# Substitutions in an antibody Fv against a Chromobacterium Tir chaperone family protein

The target, a Tir chaperone family protein: MPPAAARGRLLFPHPKRKTMPTPFQHAVAELCQSLSLTPPEQMDDSLFTLQVGEHAVHLSEQPARQLLMFCCLSPQQAQADASPLRQNLFSDDPLKPVIGQSAHSQDWVLWNRQPLAHCDAAALQRQLERISDCADLYCNAPEPATPSFAPQALRQQHARLHC

The starting Fv: VH: QVQLVQSGAEVKKPGASVKVSCKASGYTDITAQYHWVRQAPGQGLEWMGYIRIFLEEIKYNEKFRGKATMTSDTSASTAYMELSSLRSDDTAVYYCARNTGEKLYMAYWGQGTTVTVSS VL: DIVMTQSPSTLSASVGDRVTITCKASQDVYKYVAWYQQKPGKAPKLLISDASTLQSGVPSRFSGSGSGTEFTLTISSLQPDDFATYFCQQYDDYPYTFGQGTKLEIK

Folding the sequences together gives this model.
Amino acid sequence: MPPAAARGRLLFPHPKRKTMPTPFQHAVAELCQSLSLTPPEQMDDSLFTLQVGEHAVHLSEQPARQLLMFCCLSPQQAQADASPLRQNLFSDDPLKPVIGQSAHSQDWVLWNRQPLAHCDAAALQRQLERISDCADLYCNAPEPATPSFAPQALRQQHARLHC
Amino acid sequence: QVQLVQSGAEVKKPGASVKVSCKASGYTDITAQYHWVRQAPGQGLEWMGYIRIFLEEIKYNEKFRGKATMTSDTSASTAYMELSSLRSDDTAVYYCARNTGEKLYMAYWGQGTTVTVSS
Amino acid sequence: DIVMTQSPSTLSASVGDRVTITCKASQDVYKYVAWYQQKPGKAPKLLISDASTLQSGVPSRFSGSGSGTEFTLTISSLQPDDFATYFCQQYDDYPYTFGQGTKLEIK
Repeated sequence: MPPAAARGRLLFPHPKRKTMPTPFQHAVAELCQSLSLTPPEQMDDSLFTLQVGEHAVHLSEQPARQLLMFCCLSPQQAQADASPLRQNLFSDDPLKPVIGQSAHSQDWVLWNRQPLAHCDAAALQRQLERISDCADLYCNAPEPATPSFAPQALRQQHARLHC
Repeated sequence: QVQLVQSGAEVKKPGASVKVSCKASGYTDITAQYHWVRQAPGQGLEWMGYIRIFLEEIKYNEKFRGKATMTSDTSASTAYMELSSLRSDDTAVYYCARNTGEKLYMAYWGQGTTVTVSS
Repeated sequence: DIVMTQSPSTLSASVGDRVTITCKASQDVYKYVAWYQQKPGKAPKLLISDASTLQSGVPSRFSGSGSGTEFTLTISSLQPDDFATYFCQQYDDYPYTFGQGTKLEIK
């Protein structure tokens, strides 16, 4: 029998986790598979977070049937001559990130959105890359990073954007 | 330090409504859930649902759908819960509580808001 | 709804005693159980998360164990500050549910 089944401190799969995944959960699983990441066992049905280099990128279905990706940047990390207004100009790229500002934290929020109905792994990876590339641009462009699972989203959110 | 400060005690007549607030301060977590938990006098704790303030994502315990309405004000970092058509058995302390963002258990609690419904 | 059943409902004990409170879930909730302490007129305070993880600032005399459907909270040497009501709570599936509580009283 498979050696992997013999080891691990894992419980048997929780029975309720055998229900059909939502379109959002399916999209996250496809993205994780394409990035060679193991999906988390207890996944929030509406929010998922990946670490890409110095950036925590959050994925959510918001509004319904739309996949939102977003990343927060502190105002201190923005380049001195960066212009959110230039970033938000119209573009042929439907995934070009938009910059907003949180009224609560004053952080810049980079985001993009696409319909879930058309999200294969390549579309999701392209969406993720647009967010991470934009974040790098505004945070003194560290080296491109391989996305990884962010198993402690709180720890990521506390330490986010150390660019 | 996350701190949750709730609005003050309320005394209402049956049939009225009340809106309880929960203002968050301290470090911010755009993904955090703000839960509402009620405790009737001498009773245990009962989960009512949550809101994510910044995403405006709401989940209700179906037992309270229609009775409770959750909203938020992102610019004020404040969650609200309105109770409608109050009855005497709505008399309780209403707590707000926040998860850590990453983990789903309720790590931070407000001081509670006592709502008393009497004629 | 997942029912969380605590036993005992009331527990009388003396300072220095070892006490154990049990919580049974009506279905498998893996390790997703938390324990809270509540004193009269105060909000609940988180003691234990994920069945056994002691929260920062909580005395080491508190410990938790269990997985699946049975969980325990243990206080190894009861102190005067520990007389309170204790609740278990599952966060595996919605709606989240609490046990009915265990009141720990001085003997």

Each chain is numbered sequentially, without an antibody numbering scheme. Binder residues are labelled VH or VL, and all others belong to the target. Every structure and effect described here came from a computed prediction of the interface, and none was measured.

The site combined strands and polar loops. On the strands, VH Ile30 lay against Phe70 and Cys72, VH Leu55 against Phe70, and VH Thr31 against Leu47 and His58. In a neighbouring loop, Asp44 and Asp45 formed salt bridges with VH Arg52 and VH Lys59, while Glu41 and Gln42 met VL tyrosines. Each candidate was built on and compared with the best design so far, called the template.

## VH Thr31Val

VH Thr31Val left the modelled interaction about the same, so the starting design remained the template. Valine, which has a methyl in place of threonine's hydroxyl, kept the packing against Leu47 and His58 and reached Phe70 in a shifted pose. The added nonpolar contact brought no evident benefit.

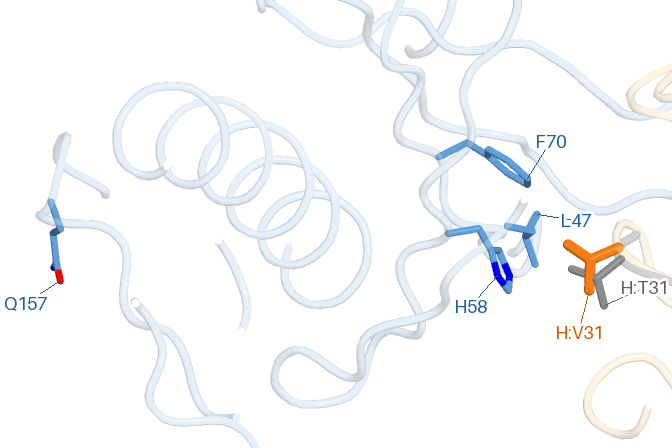
VH Thr31Val, with the old side chain gray, the new one orange, and target Leu47, His58, Phe70 and Gln157 blue. In every panel, a dashed line is a polar contact in that particular model; the text goes by what most predictions agree on, which may be fewer bonds.

## VL Tyr32Trp

With VL Tyr32Trp, the modelled interaction got stronger, and this candidate became the template. Tyrosine had rested on Gln42, whereas tryptophan covered both Glu41 and Gln42. The broader ring probably fitted this loop well enough to outweigh the loss of a salt bridge between VL Asp92 and Lys16.

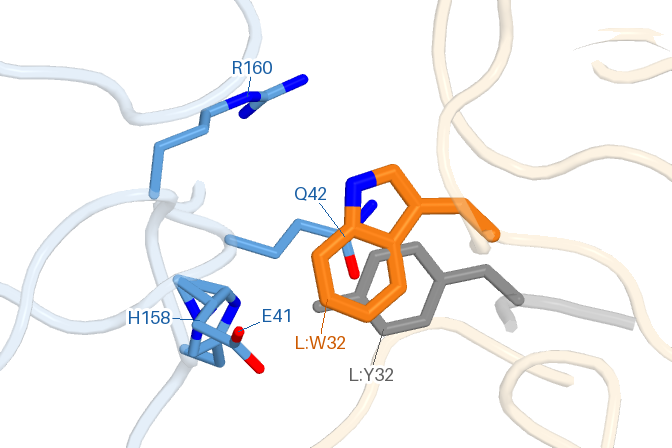
VL Tyr32Trp with target Glu41, Gln42, His158 and Arg160.

## VH Glu102Leu and VH Leu104His

Combining VH Glu102Leu with VH Leu104His weakened the modelled interaction. VH Glu102 had no steady partner in the template, and its replacement only grazed Leu47. VH His104 exchanged packing on Gln42 for a hydrogen bond to Asp44. As the pose moved, VL Tyr94 gained a hydrogen bond to Asp45, but those from VH Gln33 to Asp44 and VL Tyr30 to Glu41 disappeared. The new contacts apparently did not repay the losses.

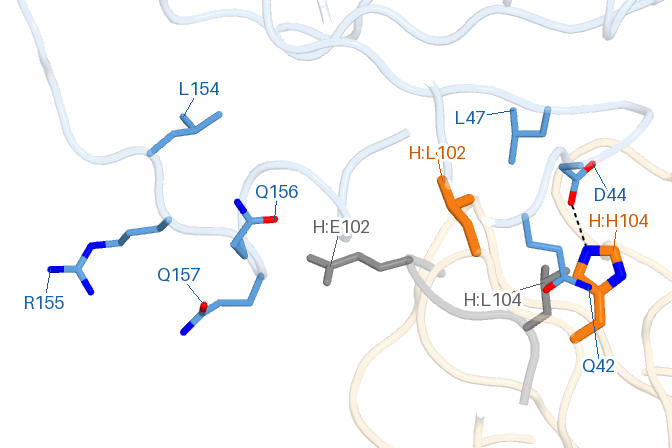
VH Glu102Leu and VH Leu104His with target residues including Gln42, Asp44 and Leu47.

## VL Asp28Asn and VL Tyr94Asp

The candidate carrying VL Asp28Asn and VL Tyr94Asp had a weaker modelled interaction. Asparagine lost the hydrogen bond to His14, and the new aspartate put a negative charge beside Asp45, which tyrosine had merely brushed. Repulsion was a plausible cause, although the pose also shifted and VL Tyr30 lost its bond to Glu41.

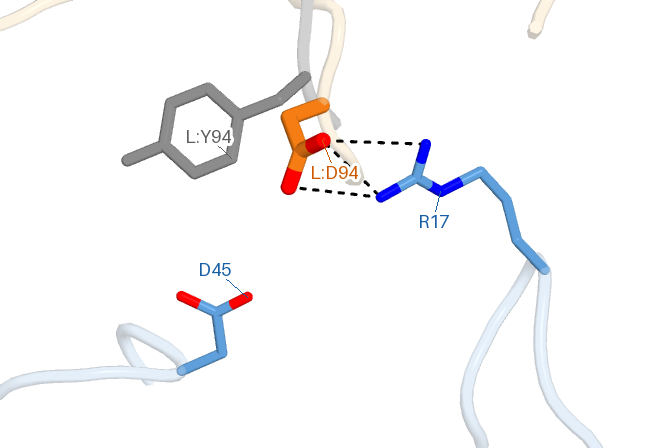
VL Tyr94Asp with target Arg17 and Asp45.

## VH Glu102Tyr and VL Tyr30Asn

Together, VH Glu102Tyr and VL Tyr30Asn made little difference to the modelled interaction. Neither side chain at VH 102 held a steady contact, and VL Asn30 gave up packing on His14 and the hydrogen bond to Glu41. In the altered pose, a hydrogen bond from VH Ser77 to His104 may have compensated.

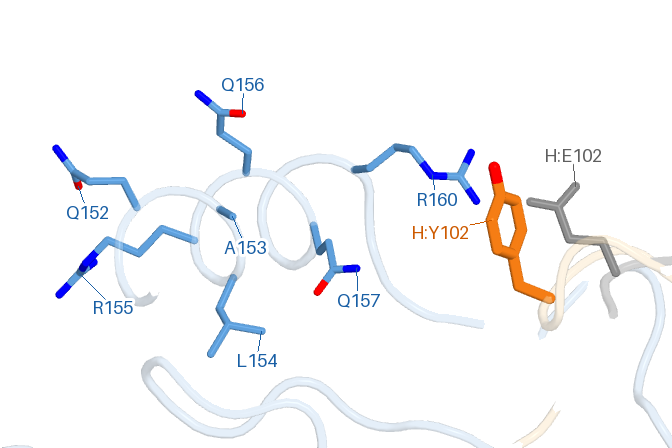
VH Glu102Tyr with target residues including Leu154, Arg155 and Gln156.

## VH Gly101Asn and VH Leu104Ser

After VH Gly101Asn and VH Leu104Ser, the modelled interaction got weaker. VH 101 had no lasting target contact before or after, while the small, polar serine lost leucine's packing on Gln42. A shift in pose also brought VH Glu57 near the like charge of Asp44. Either effect could have contributed, as could the loss of glycine's flexibility.

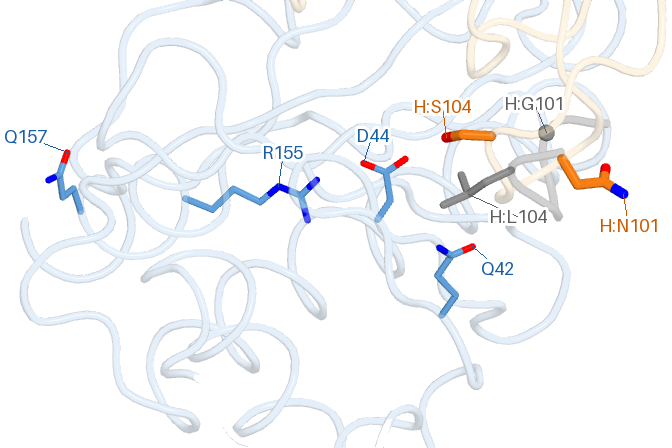
VH Gly101Asn and VH Leu104Ser with target Gln42, Asp44, Arg155 and Gln157.

## VH Asp29Tyr and VH Thr31Phe

Introducing VH Asp29Tyr and VH Thr31Phe made the modelled interaction weaker. The tyrosine, like the aspartate, found no stable partner. Phenylalanine reached Leu47, His58 and Phe70, where the template's threonine touched only Leu47. However, the binder moved, VH Gln33 lost its hydrogen bond to Asp44, and VH Glu57 approached that same acid. The added bulk may have disturbed the fit elsewhere.

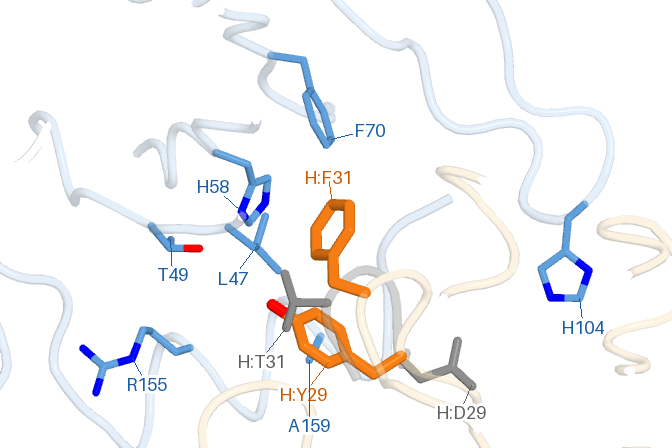
VH Asp29Tyr and VH Thr31Phe with target residues including Leu47, His58, Phe70 and His104.

## VH Met106Ile and VL Gln27Tyr

Pairing VH Met106Ile with VL Gln27Tyr strengthened the modelled interaction, and both entered the template. The glutamine had only skimmed Lys18, whereas tyrosine packed against Arg17. VH 106 made no steady target contact in either form, though it might have influenced the shape of its loop. The pose shifted at the expense of the VH Gln33 bond to Asp44 and VL Tyr30 packing on His14. Neither substitution could be credited alone.

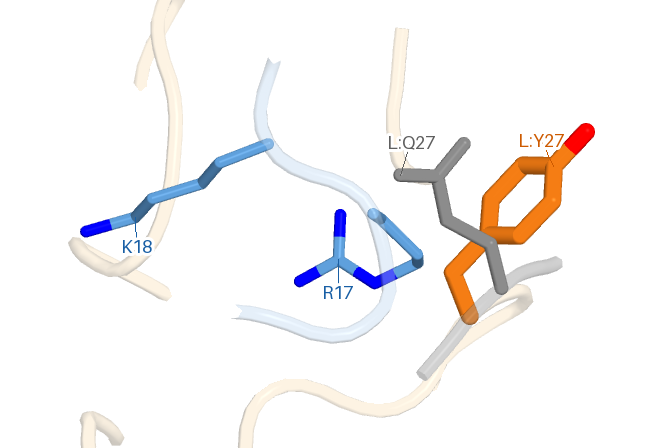
VL Gln27Tyr with target Arg17 and Lys18.

## VH Thr31Val on the updated template

In this background, VH Thr31Val again left the modelled interaction essentially unchanged. Valine added His58 to the existing Leu47 contact, and VL Tyr30 regained His14. Either small, branched side chain seemed acceptable, and threonine stayed.

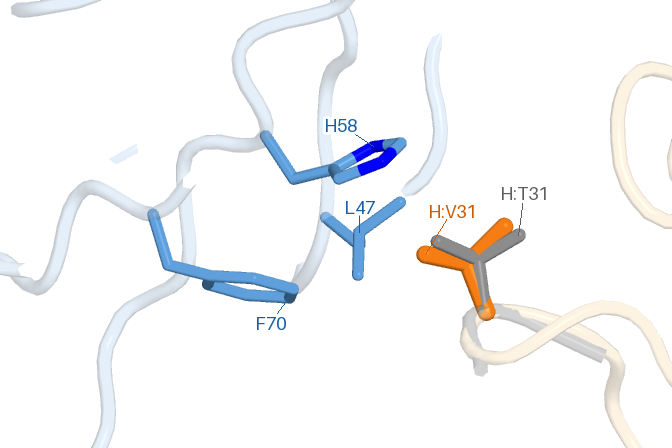
VH Thr31Val with target Leu47, His58 and Phe70.

## VH Leu55Trp and VL Lys31Glu

With VH Leu55Trp and VL Lys31Glu, the modelled interaction became far weaker. Tryptophan kept leucine's packing on Phe70 and extended it to Leu47 and Gln62, but glutamate turned a salt bridge with Glu41 into a meeting of like charges. VL Tyr30 also lost its bond to Glu41, and VL Tyr27 left Arg17. Charge reversal offered the simplest explanation, although a cost from tryptophan's bulk could not be excluded.

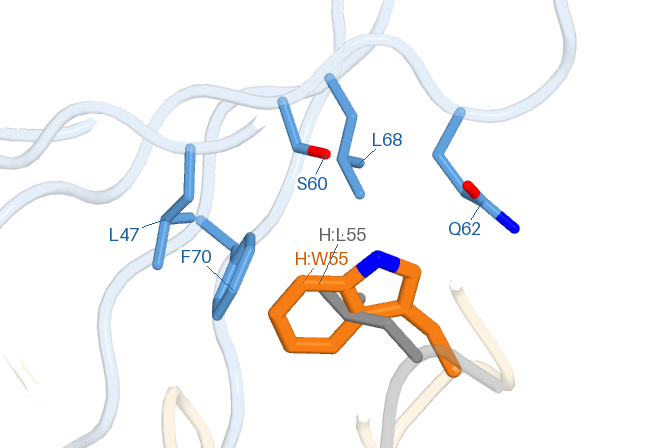
VH Leu55Trp with target Leu47, Ser60, Gln62, Leu68 and Phe70.

## VL Tyr27Asp

VL Tyr27Asp kept the modelled interaction about level. Packing on Arg17 gave way to a salt bridge with Lys18, suggesting that this basic loop could accept either an aromatic ring or a complementary charge. The template retained tyrosine.

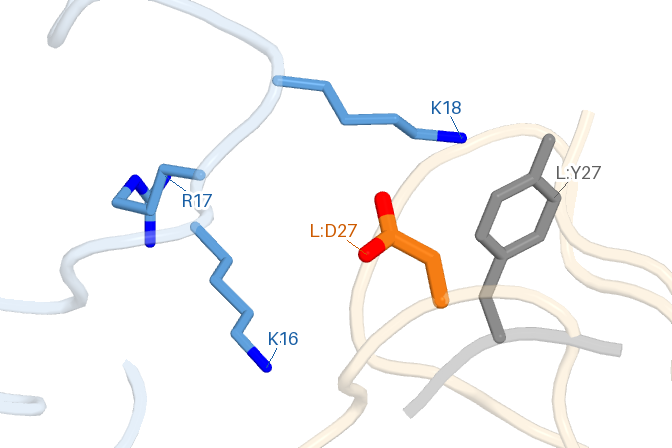
VL Tyr27Asp with target Lys16, Arg17 and Lys18.

## VL Asp28Ser and VL Tyr91Phe

VL Asp28Ser with VL Tyr91Phe produced no appreciable change in the modelled interaction. Serine lost a backbone hydrogen bond with Arg17, while phenylalanine preserved both the packing and the backbone hydrogen bond with Gln42. The tyrosine hydroxyl therefore appeared dispensable.

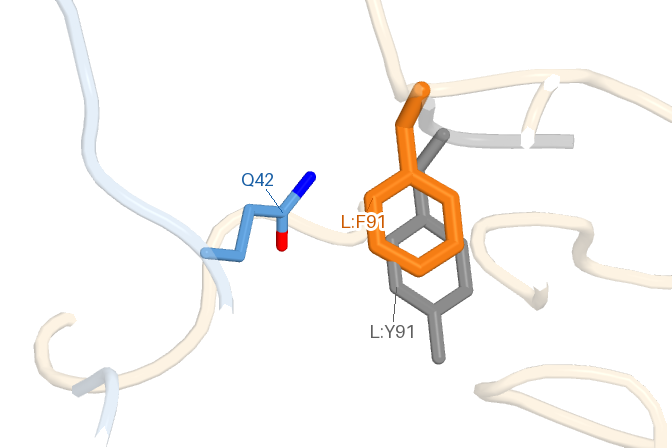
VL Tyr91Phe with target Gln42.

## VL Tyr91Arg

VL Tyr91Arg weakened the modelled interaction. Arginine still lay against Gln42 but lost the backbone hydrogen bond, and a new bond from VL Tyr94 to Asp45 did not make up the difference. Since tyrosine and phenylalanine both supported the Gln42 bond, an aromatic ring probably helped to set its geometry.

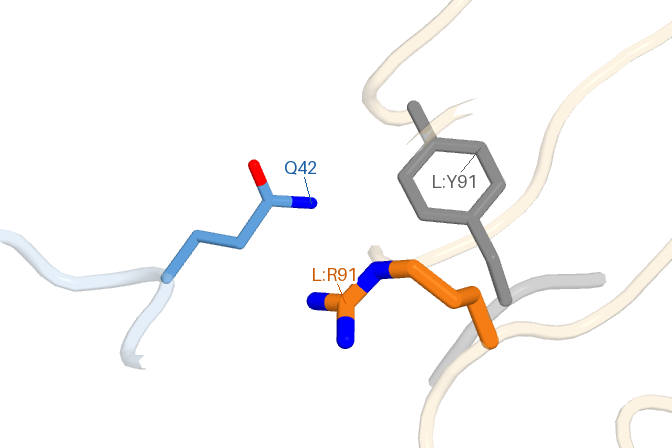
VL Tyr91Arg with target Gln42.

## VH Glu102Asn

After VH Glu102Asn, the modelled interaction was much as before, and the template stood. Glutamate had scarcely reached Cys163, whereas asparagine packed against it and hydrogen-bonded to its backbone. Contact with a possibly mobile chain end may have been worth little, or was offset by VL Tyr27 parting from Arg17.

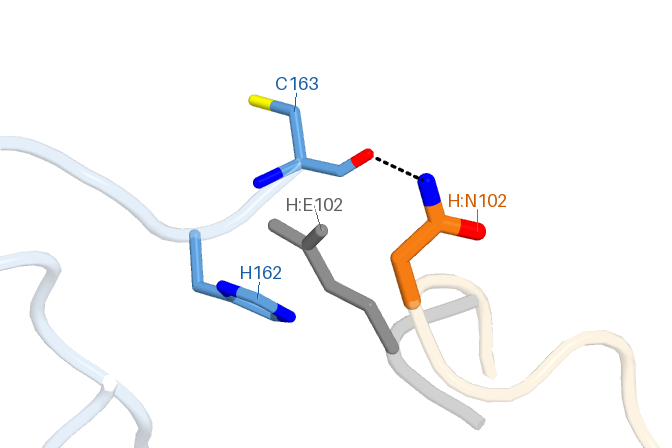
VH Glu102Asn with target His162 and Cys163.

## VH Ile30Tyr

VH Ile30Tyr gave a stronger modelled interaction and was carried into the template. Isoleucine had packed only on Phe70. Tyrosine lay against Phe70, Cys72 and Asp107 and hydrogen-bonded to Ser105 and Asp107. A ring with a polar tip seemed well suited to a hydrophobic patch with a polar rim. Elsewhere, VH Ser77 replaced VH Thr74 against His104, and VL Tyr27 lost its Arg17 contact.

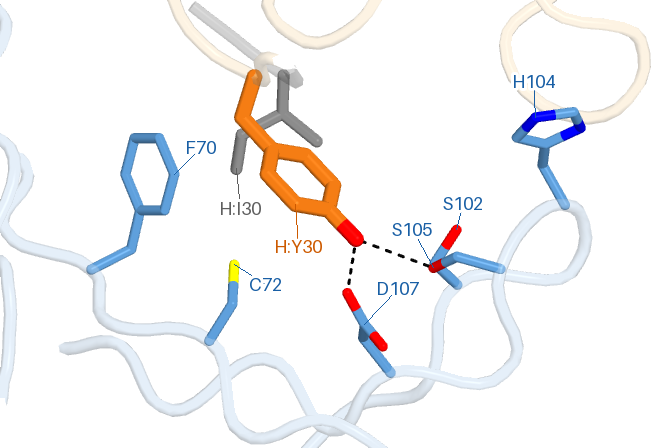
VH Ile30Tyr with target residues including Phe70, Cys72, Ser105 and Asp107.

## VH Tyr30Phe

With VH Tyr30Phe, the modelled interaction got weaker. Phenylalanine packed against Cys72, Ser102 and Asp107, but lost Phe70 and the hydrogen bonds to Ser105 and Asp107. Because only the hydroxyl had been removed, that group probably both bonded to the rim and positioned the ring.

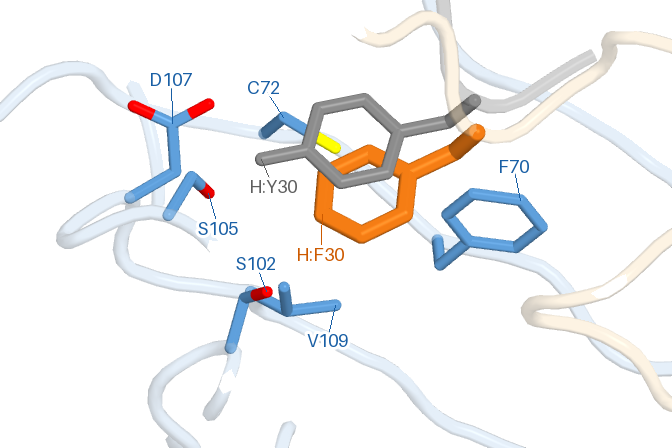
VH Tyr30Phe with target Phe70, Cys72, Ser102, Ser105, Asp107 and Val109.

## The final design and the target's preferences

The best design in the series carried VH Ile30Tyr, VH Met106Ile, VL Gln27Tyr and VL Tyr32Trp. Its modelled interaction was far stronger than that of the starting Fv, and its interface was predicted with confidence.

The final Fv: VH: QVQLVQSGAEVKKPGASVKVSCKASGYTDYTAQYHWVRQAPGQGLEWMGYIRIFLEEIKYNEKFRGKATMTSDTSASTAYMELSSLRSDDTAVYYCARNTGEKLYIAYWGQGTTVTVSS VL: DIVMTQSPSTLSASVGDRVTITCKASYDVYKWVAWYQQKPGKAPKLLISDASTLQSGVPSRFSGSGSGTEFTLTISSLQPDDFATYFCQQYDDYPYTFGQGTKLEIK

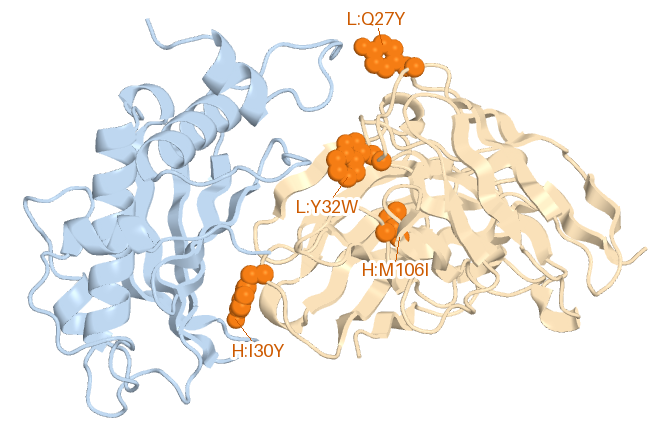
The final complex, with the target pale blue, the binder pale orange and side chains that differ from the start as orange spheres.

On the strands, the predictions favored tyrosine at VH 30, joining packing on Phe70 and Cys72 to hydrogen bonds with Ser105 and Asp107. Hydrophobic VH Phe54 and VH Leu55 also covered Phe70, and threonine or valine sufficed at VH 31.

Along the acidic loop, they favored tryptophan at VL 32 and tyrosine or phenylalanine at VL 91, both against Gln42. The best design also kept VH Leu104 there, with positive charges at VL 31, VH 52 and VH 59 facing Glu41, Asp44 and Asp45 respectively. VL 27 and VH 102 tolerated some variation.

The predictions disfavored removing the VH Tyr30 hydroxyl or placing arginine at VL 91. Less certainly, because the substitutions came in pairs, they also argued against acids at VL 31 or VL 94, polar replacements for VH Leu104, and large rings at VH 31 or VH 55.